# Mutations in a minibinder against a Falsiroseomonas bella protein

The target is the beta-lactamase-related domain-containing protein from Falsiroseomonas bella.

Target sequence: MGLDSITHILADLLAGMDAQEVMLWRRAVPAPAELLCRVGRPADGALPFPDVENGFAGTRFTEQGHLALAALDAPGGLLVIAARRDAPFGDRDAKALRSVLHALAVSKI

Starting minibinder sequence: SNEAQMKGMSPAEQAAFLARENEKSKKRYKRVLTKILKRFVPALKKQYGTKSGAAIAKIEKFKKDFRAPIADVVN

All structures are computer models, and the effects on binding are predicted from them rather than measured.

## Lys26 to Gln and Phe62 to Ser

Mutating binder Lys26 to Gln and Phe62 to Ser is computed to be strongly unfavorable. Phe62, in helix 3, lies against target Ala103 and Val106, while Lys26 only grazes target Arg92. Losing the aromatic packing is a plausible cause, but the candidate cannot be placed reliably on the target. The starting design remains the current lead.

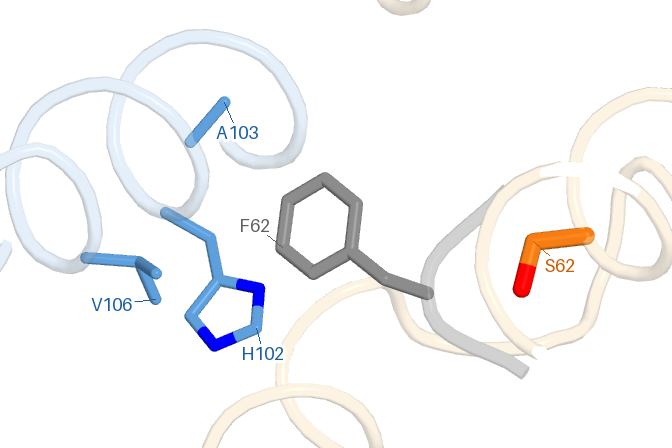
Phe62 to Ser, overlaid on the earlier pose, with the old side chain gray, the new one orange, and target His102, Ala103 and Val106 blue. The close-ups each come from a single predicted structure, whose polar contacts are dashed; the text follows the consensus of the predictions, so the two can differ.

## Arg28 to Val and Phe66 to Trp

With Arg28 to Val and Phe66 to Trp, computed binding is essentially unchanged, and neither is kept. Valine cannot make Arg28's hydrogen bond to the backbone of target Gly16, and tryptophan loses Phe66's contact with target Ala103. These contacts may be dispensable, or offset by new packing of binder Gln47 against target Lys108.

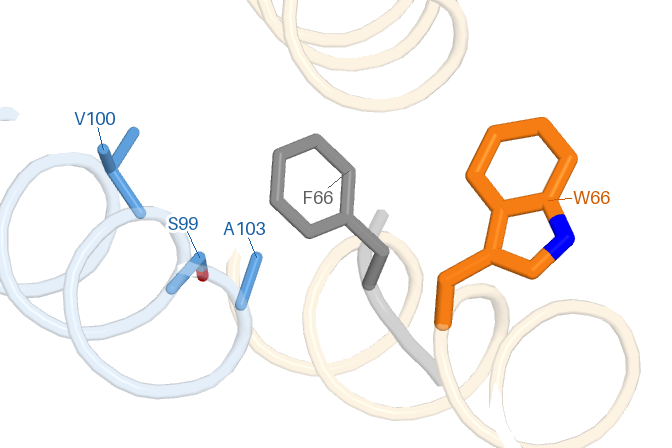
Phe66 to Trp beside target Ser99, Val100 and Ala103.

## Ser25 to Tyr and Lys26 to Gln

Ser25 to Tyr with Lys26 to Gln sends computed binding sharply down. In the current lead, Ser25 of helix 2 hydrogen-bonds to target Arg92. A bulky ring may not fit where the small hydroxyl does, although the candidate has no dependable bound model to show this.

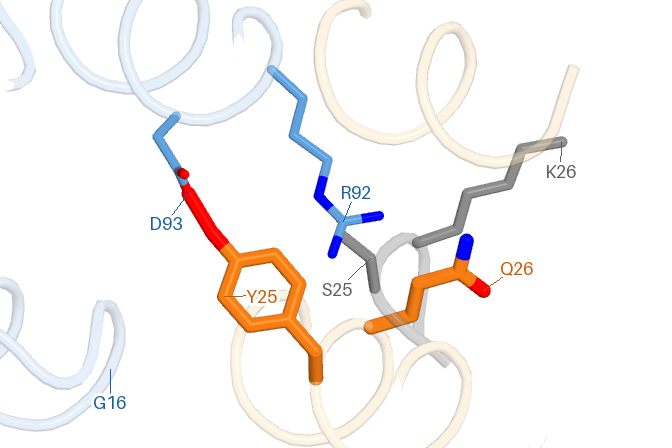
Ser25 to Tyr and Lys26 to Gln with target Gly16, Arg92 and Asp93.

## Ile70 to Asn and Ala71 to Leu

The pairing of Ile70 to Asn and Ala71 to Leu is computed to be about neutral and is not adopted. Neither helix 3 position engages the target consistently, before or after mutation, which probably explains the tolerance. Nearby, binder Val73 stops packing against target Arg92.

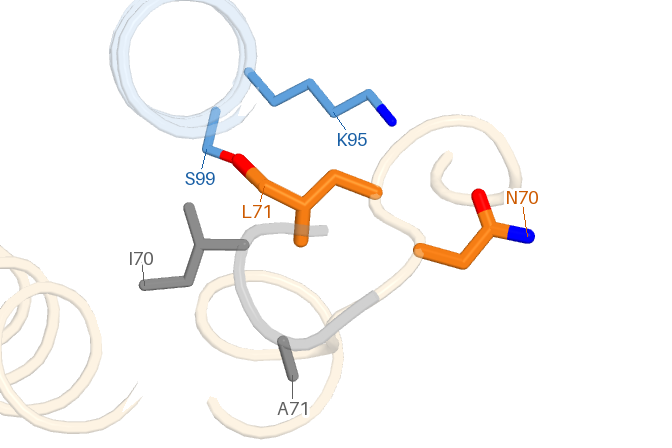
Ile70 to Asn and Ala71 to Leu near target Lys95 and Ser99, with the old binder overlaid on the new pose.

## Ile36 to Arg and Arg39 to Lys

When Ile36 to Arg accompanies Arg39 to Lys, computed binding falls steeply. Binder Ile36 nestles among target Ile9, Asp12, Leu13 and Val100, and binder Arg39 forms a salt bridge with that aspartate. No trustworthy bound arrangement emerges for the candidate. Burying a charge in this largely hydrophobic patch is probably costly, though the shorter lysine could also contribute.

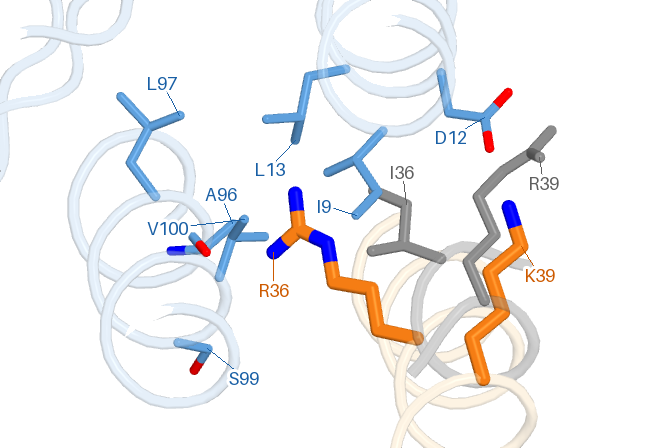
Ile36 to Arg and Arg39 to Lys, overlaid on the earlier pose, with target Ile9, Asp12, Leu13 and Val100.

## Arg39 to Ala and Phe40 to Trp

The candidate carrying Arg39 to Ala and Phe40 to Trp is computed to be highly unfavorable. Tryptophan covers the same target residues as phenylalanine: Met1, Ile9, Ala103, Leu104 and Ser107. Alanine, however, gives up the salt bridge to target Asp12 and the packing against His8 and Ile9. Binder Ile36 also loses target Val100, so the larger ring may disturb its neighbors.

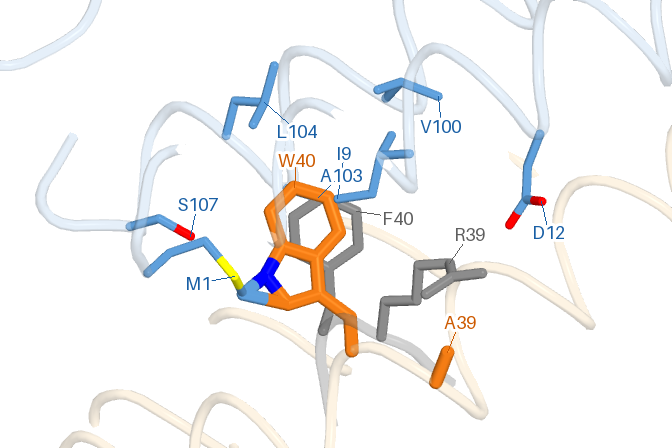
Phe40 to Trp and Arg39 to Ala with target Met1, Ile9, Asp12 and Leu104.

## Tyr29 to Gln and Ile70 to Pro

After Tyr29 to Gln and Ile70 to Pro, computed binding goes down. Tyr29, in helix 2, spans target Met17, Arg92, Asp93 and Ala96 and hydrogen-bonds to Asp93. Glutamine bonds to the Arg92 backbone instead and loses Met17 and Asp93. Binder Val73 also lets go of target Arg92, perhaps because proline distorts helix 3.

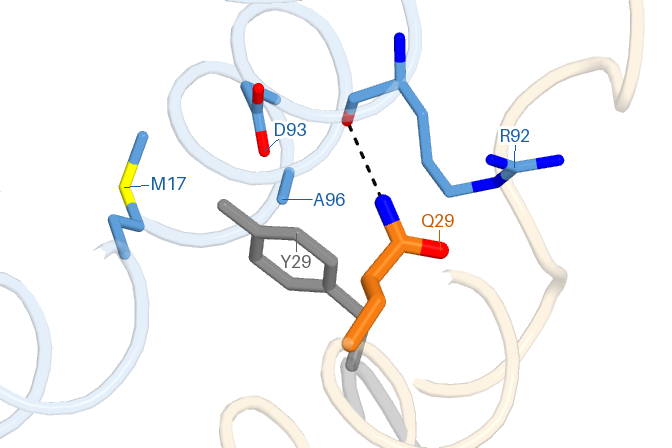
Tyr29 to Gln among target Met17, Arg92, Asp93 and Ala96.

## Arg39 to Ile and Ile70 to Val

Combining Arg39 to Ile with Ile70 to Val lowers computed binding greatly. The candidate's placement is uncertain, so its contacts are unknown. Because binder Ile70 has no stable target partner, the likelier cause is that isoleucine at position 39 cannot pair with the charge of target Asp12.

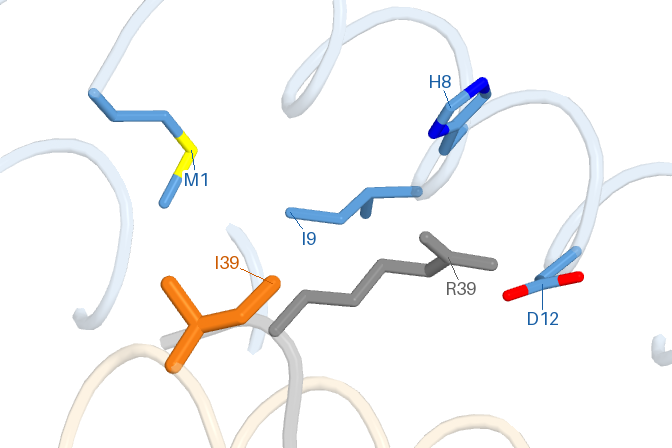
Arg39 to Ile with target Met1, His8, Ile9 and Asp12.

## Lys35 to Asn and Val73 to Ala

Lys35 to Asn together with Val73 to Ala is computed to be unfavorable. Asparagine loses the lysine's salt bridge to target Asp12. Alanine preserves the binder's backbone hydrogen bond to target Arg92 but lacks valine's packing against Arg92 and Lys95. Either shortened side chain could account for the decline.

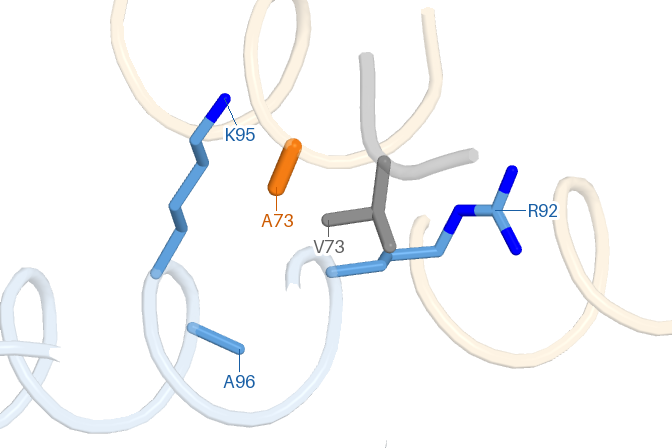
Val73 to Ala near target Arg92, Lys95 and Ala96, with the old binder overlaid on the new pose.

## Lys35 to Arg and Phe62 to Asp

With Lys35 to Arg and Phe62 to Asp, computed binding drops far below that of the current lead, and no reliable complex is obtained. Arginine conserves the positive charge, whereas aspartate replaces a ring facing target Ala103 and Val106 with a carboxylate. Together with the serine candidate, this suggests that binder position 62 needs a hydrophobic side chain.

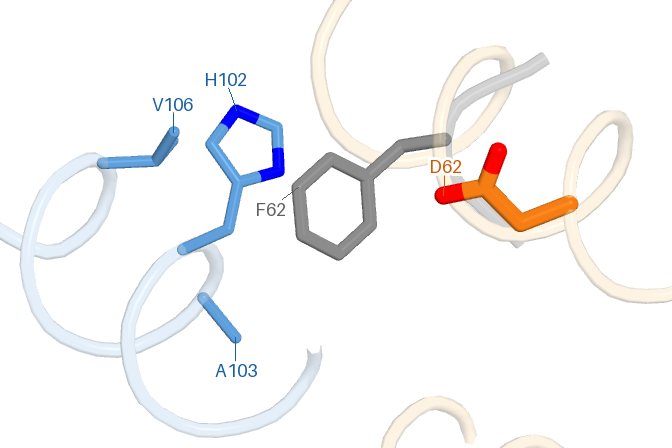
Phe62 to Asp, overlaid on the earlier pose, with target His102, Ala103 and Val106.

## Ser25 to Ala and Lys26 to Tyr

The mutations Ser25 to Ala and Lys26 to Tyr are computed to be very unfavorable. Alanine removes the hydrogen bond to target Arg92, and tyrosine finds no lasting partner. Binder Val73 loses its own bond to Arg92 as well. New contacts around target Ala103 and Val106 apparently do not compensate.

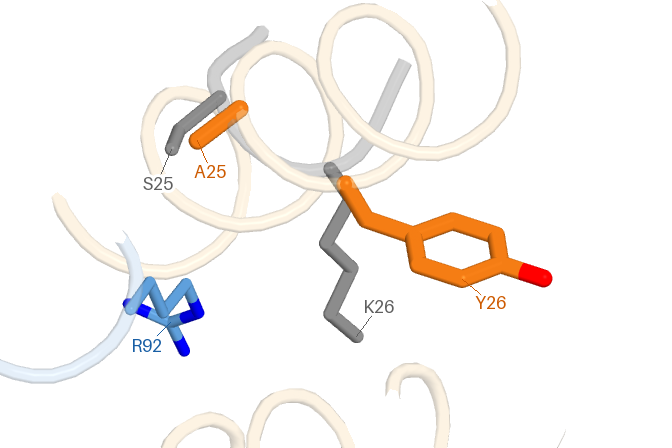
Ser25 to Ala and Lys26 to Tyr beside target Arg92.

## Arg39 to Phe and Phe40 to Arg

Swapping neighbors, Arg39 to Phe and Phe40 to Arg, brings computed binding down by a wide margin. Phe39 does not engage the target, so the salt bridge to its Asp12 disappears. Arg40 touches target Met1 and hydrogen-bonds to Ser107 but abandons Ile9, Ala103 and Leu104. The charge and the hydrophobic group each seem suited to their original places.

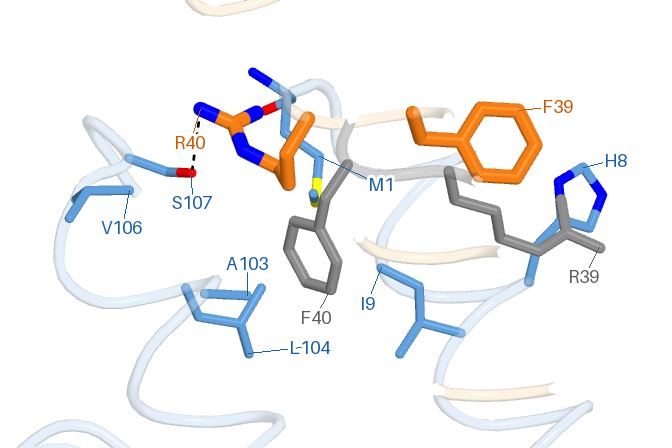
Phe40 to Arg and Arg39 to Phe with target Met1, His8, Ile9 and Ser107.

## Arg39 to Met and Phe40 to Trp

For Arg39 to Met with Phe40 to Trp, the computed effect is unfavorable. Methionine merely brushes target Met1, while tryptophan retains the phenylalanine's partners and adds a hydrogen bond to the backbone of target Ala103. The penalty is smaller than with Ala39 beside the same tryptophan, so methionine appears better tolerated, though neither supplies the salt bridge.

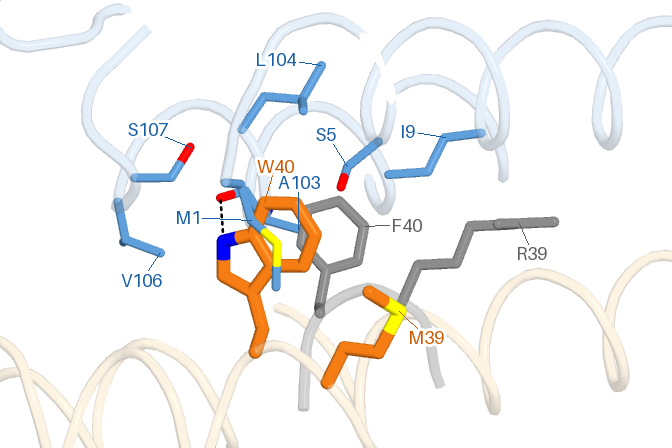
Phe40 to Trp and Arg39 to Met with target Met1, Ile9, Ala103 and Leu104.

## Lys35 to Ile and Gln47 to Met

With Lys35 to Ile and Gln47 to Met, both in helix 2, computed binding goes up. Ile35 trades the salt bridge to target Asp12 for packing against both Asp12 and Leu13. Met47 rests on target Ser107, which glutamine only skimmed. The binder also shifts, and its Arg28 forms a salt bridge with target Asp93 as its Tyr29 loses that partner. Added nonpolar contact may explain the gain, but the contributions cannot be separated. This candidate becomes the current lead.

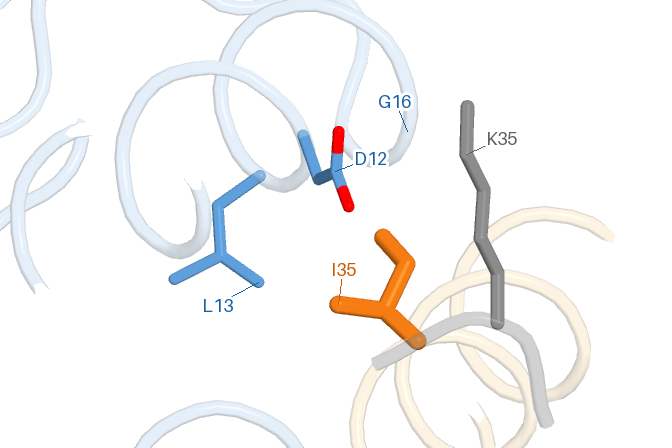
Lys35 to Ile with target Asp12, Leu13 and Gly16.

## Gly53 to Pro and Pro69 to Lys

Adding Gly53 to Pro and Pro69 to Lys is computed to be favorable. Position 53 still makes no consistent contact, Lys69 only grazes target Ser99, and binder Leu44 gains target Ser107. These changes explain little. Proline generally suits the beginning of a helix better than its later turns, so helix 3 may be stabilized. Both mutations join the current lead.

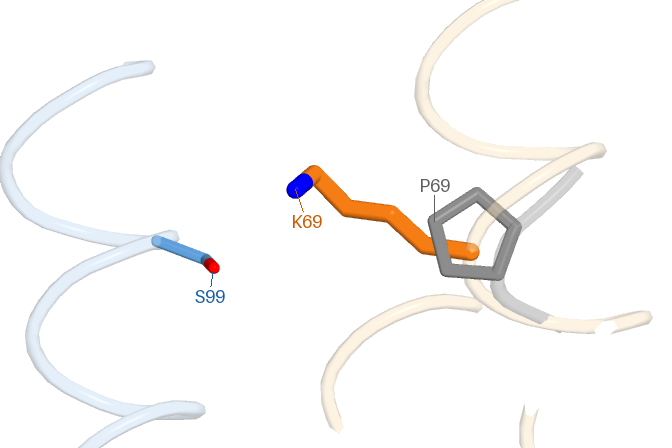
Pro69 to Lys beside target Ser99.

## Phe40 to Leu and Pro42 to Ser

Phe40 to Leu with Pro42 to Ser raises computed binding. Leucine keeps only target Ile9 from the ring's broad footprint, and position 42 remains off the interface. The binder shifts, restoring the hydrogen bonds from its Tyr29 to target Asp93 and from its Arg28 to the target Gly16 backbone, at the expense of Arg28's salt bridge. A smaller side chain or the removal of a proline may let helix 2 settle better. The candidate is now the current lead.

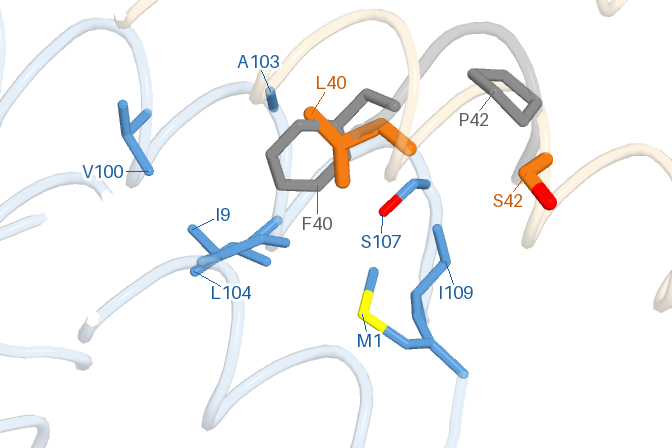
Phe40 to Leu and Pro42 to Ser with target Met1, Ile9, Ala103 and Leu104.

## Tyr29 to Gln and Leu40 to Met

Introducing Tyr29 to Gln and Leu40 to Met is computed to be strongly unfavorable. Methionine reaches beyond target Ile9 to Met1, Ala103 and Leu104. Glutamine maintains a hydrogen bond to target Asp93 but loses the ring's packing against Met17, Asp93 and Ala96. Both candidates with Gln29 fare poorly, which suggests that the aromatic surface matters, although neither tests it alone.

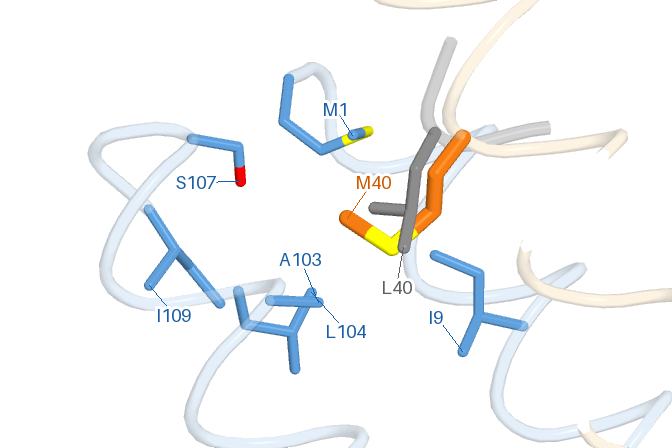
Leu40 to Met with target Met1, Ile9, Ala103 and Leu104.

## Arg39 to His and Val74 to Asp

Following Arg39 to His and Val74 to Asp, computed binding goes down, and the current lead stands. The binder sits differently, with His39 still against target His8 and Ile9 but offering Asp12 a hydrogen bond in place of a salt bridge. Asp74 loses valine's faint contact with target Arg92. Histidine, being mostly uncharged, is probably a poorer partner for a carboxylate.

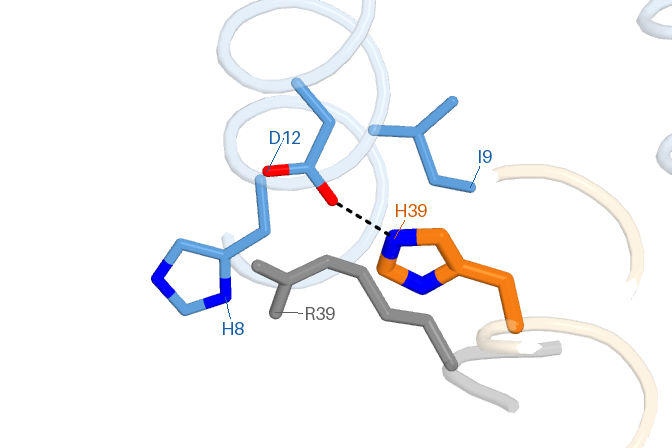
Arg39 to His with target His8, Ile9 and Asp12.

## The final design and what the target favors

The best design carries Lys35 to Ile, Phe40 to Leu, Pro42 to Ser, Gln47 to Met, Gly53 to Pro and Pro69 to Lys. Its computed binding is far better than that of the start, and its interface is predicted with confidence.

Final sequence: SNEAQMKGMSPAEQAAFLARENEKSKKRYKRVLTIILKRLVSALKKMYGTKSPAAIAKIEKFKKDFRAKIADVVN

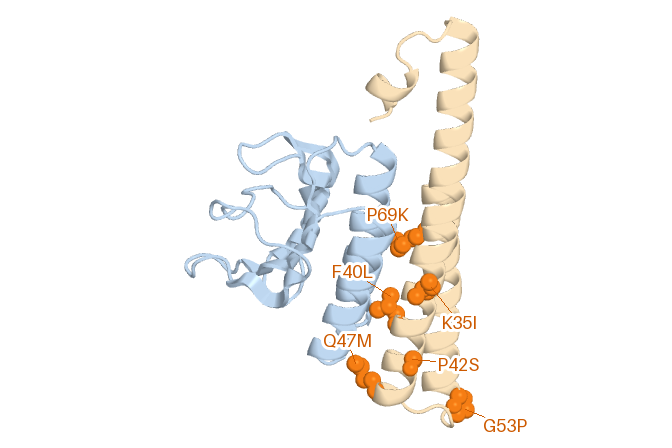
The final complex, with the target pale blue, the binder pale orange and side chains that differ from the start as orange spheres.

Along binder helix 2, the predictions favor a hydrophobic Ile36 against target Ile9, Leu13 and Val100, and a positive Arg39 paired with target Asp12. They also favor an aromatic Tyr29 that covers target Met17 and Ala96 while bonding to Asp93, and a small polar Ser25 that joins binder Asn22 in holding target Arg92. Nonpolar Leu40, Ala43, Leu44 and Met47 extend the interface across target Ile9, Met1, Ser107 and Ile109.

On helix 3, the models favor hydrophobic Phe62 against target Ala103 and Val106, and Val73 against target Arg92, Lys95 and Ala96. Binder Lys69 now lies on target Ser99 and His102, and binder Asp72 forms a salt bridge with target Lys95.

The predictions argue against a charge at binder position 36 or 40, a polar residue at 62, and replacing Ser25, Tyr29 or Arg39. Prolines within the helices also appear best avoided. Because the mutations come in pairs, these preferences for individual positions remain inferences.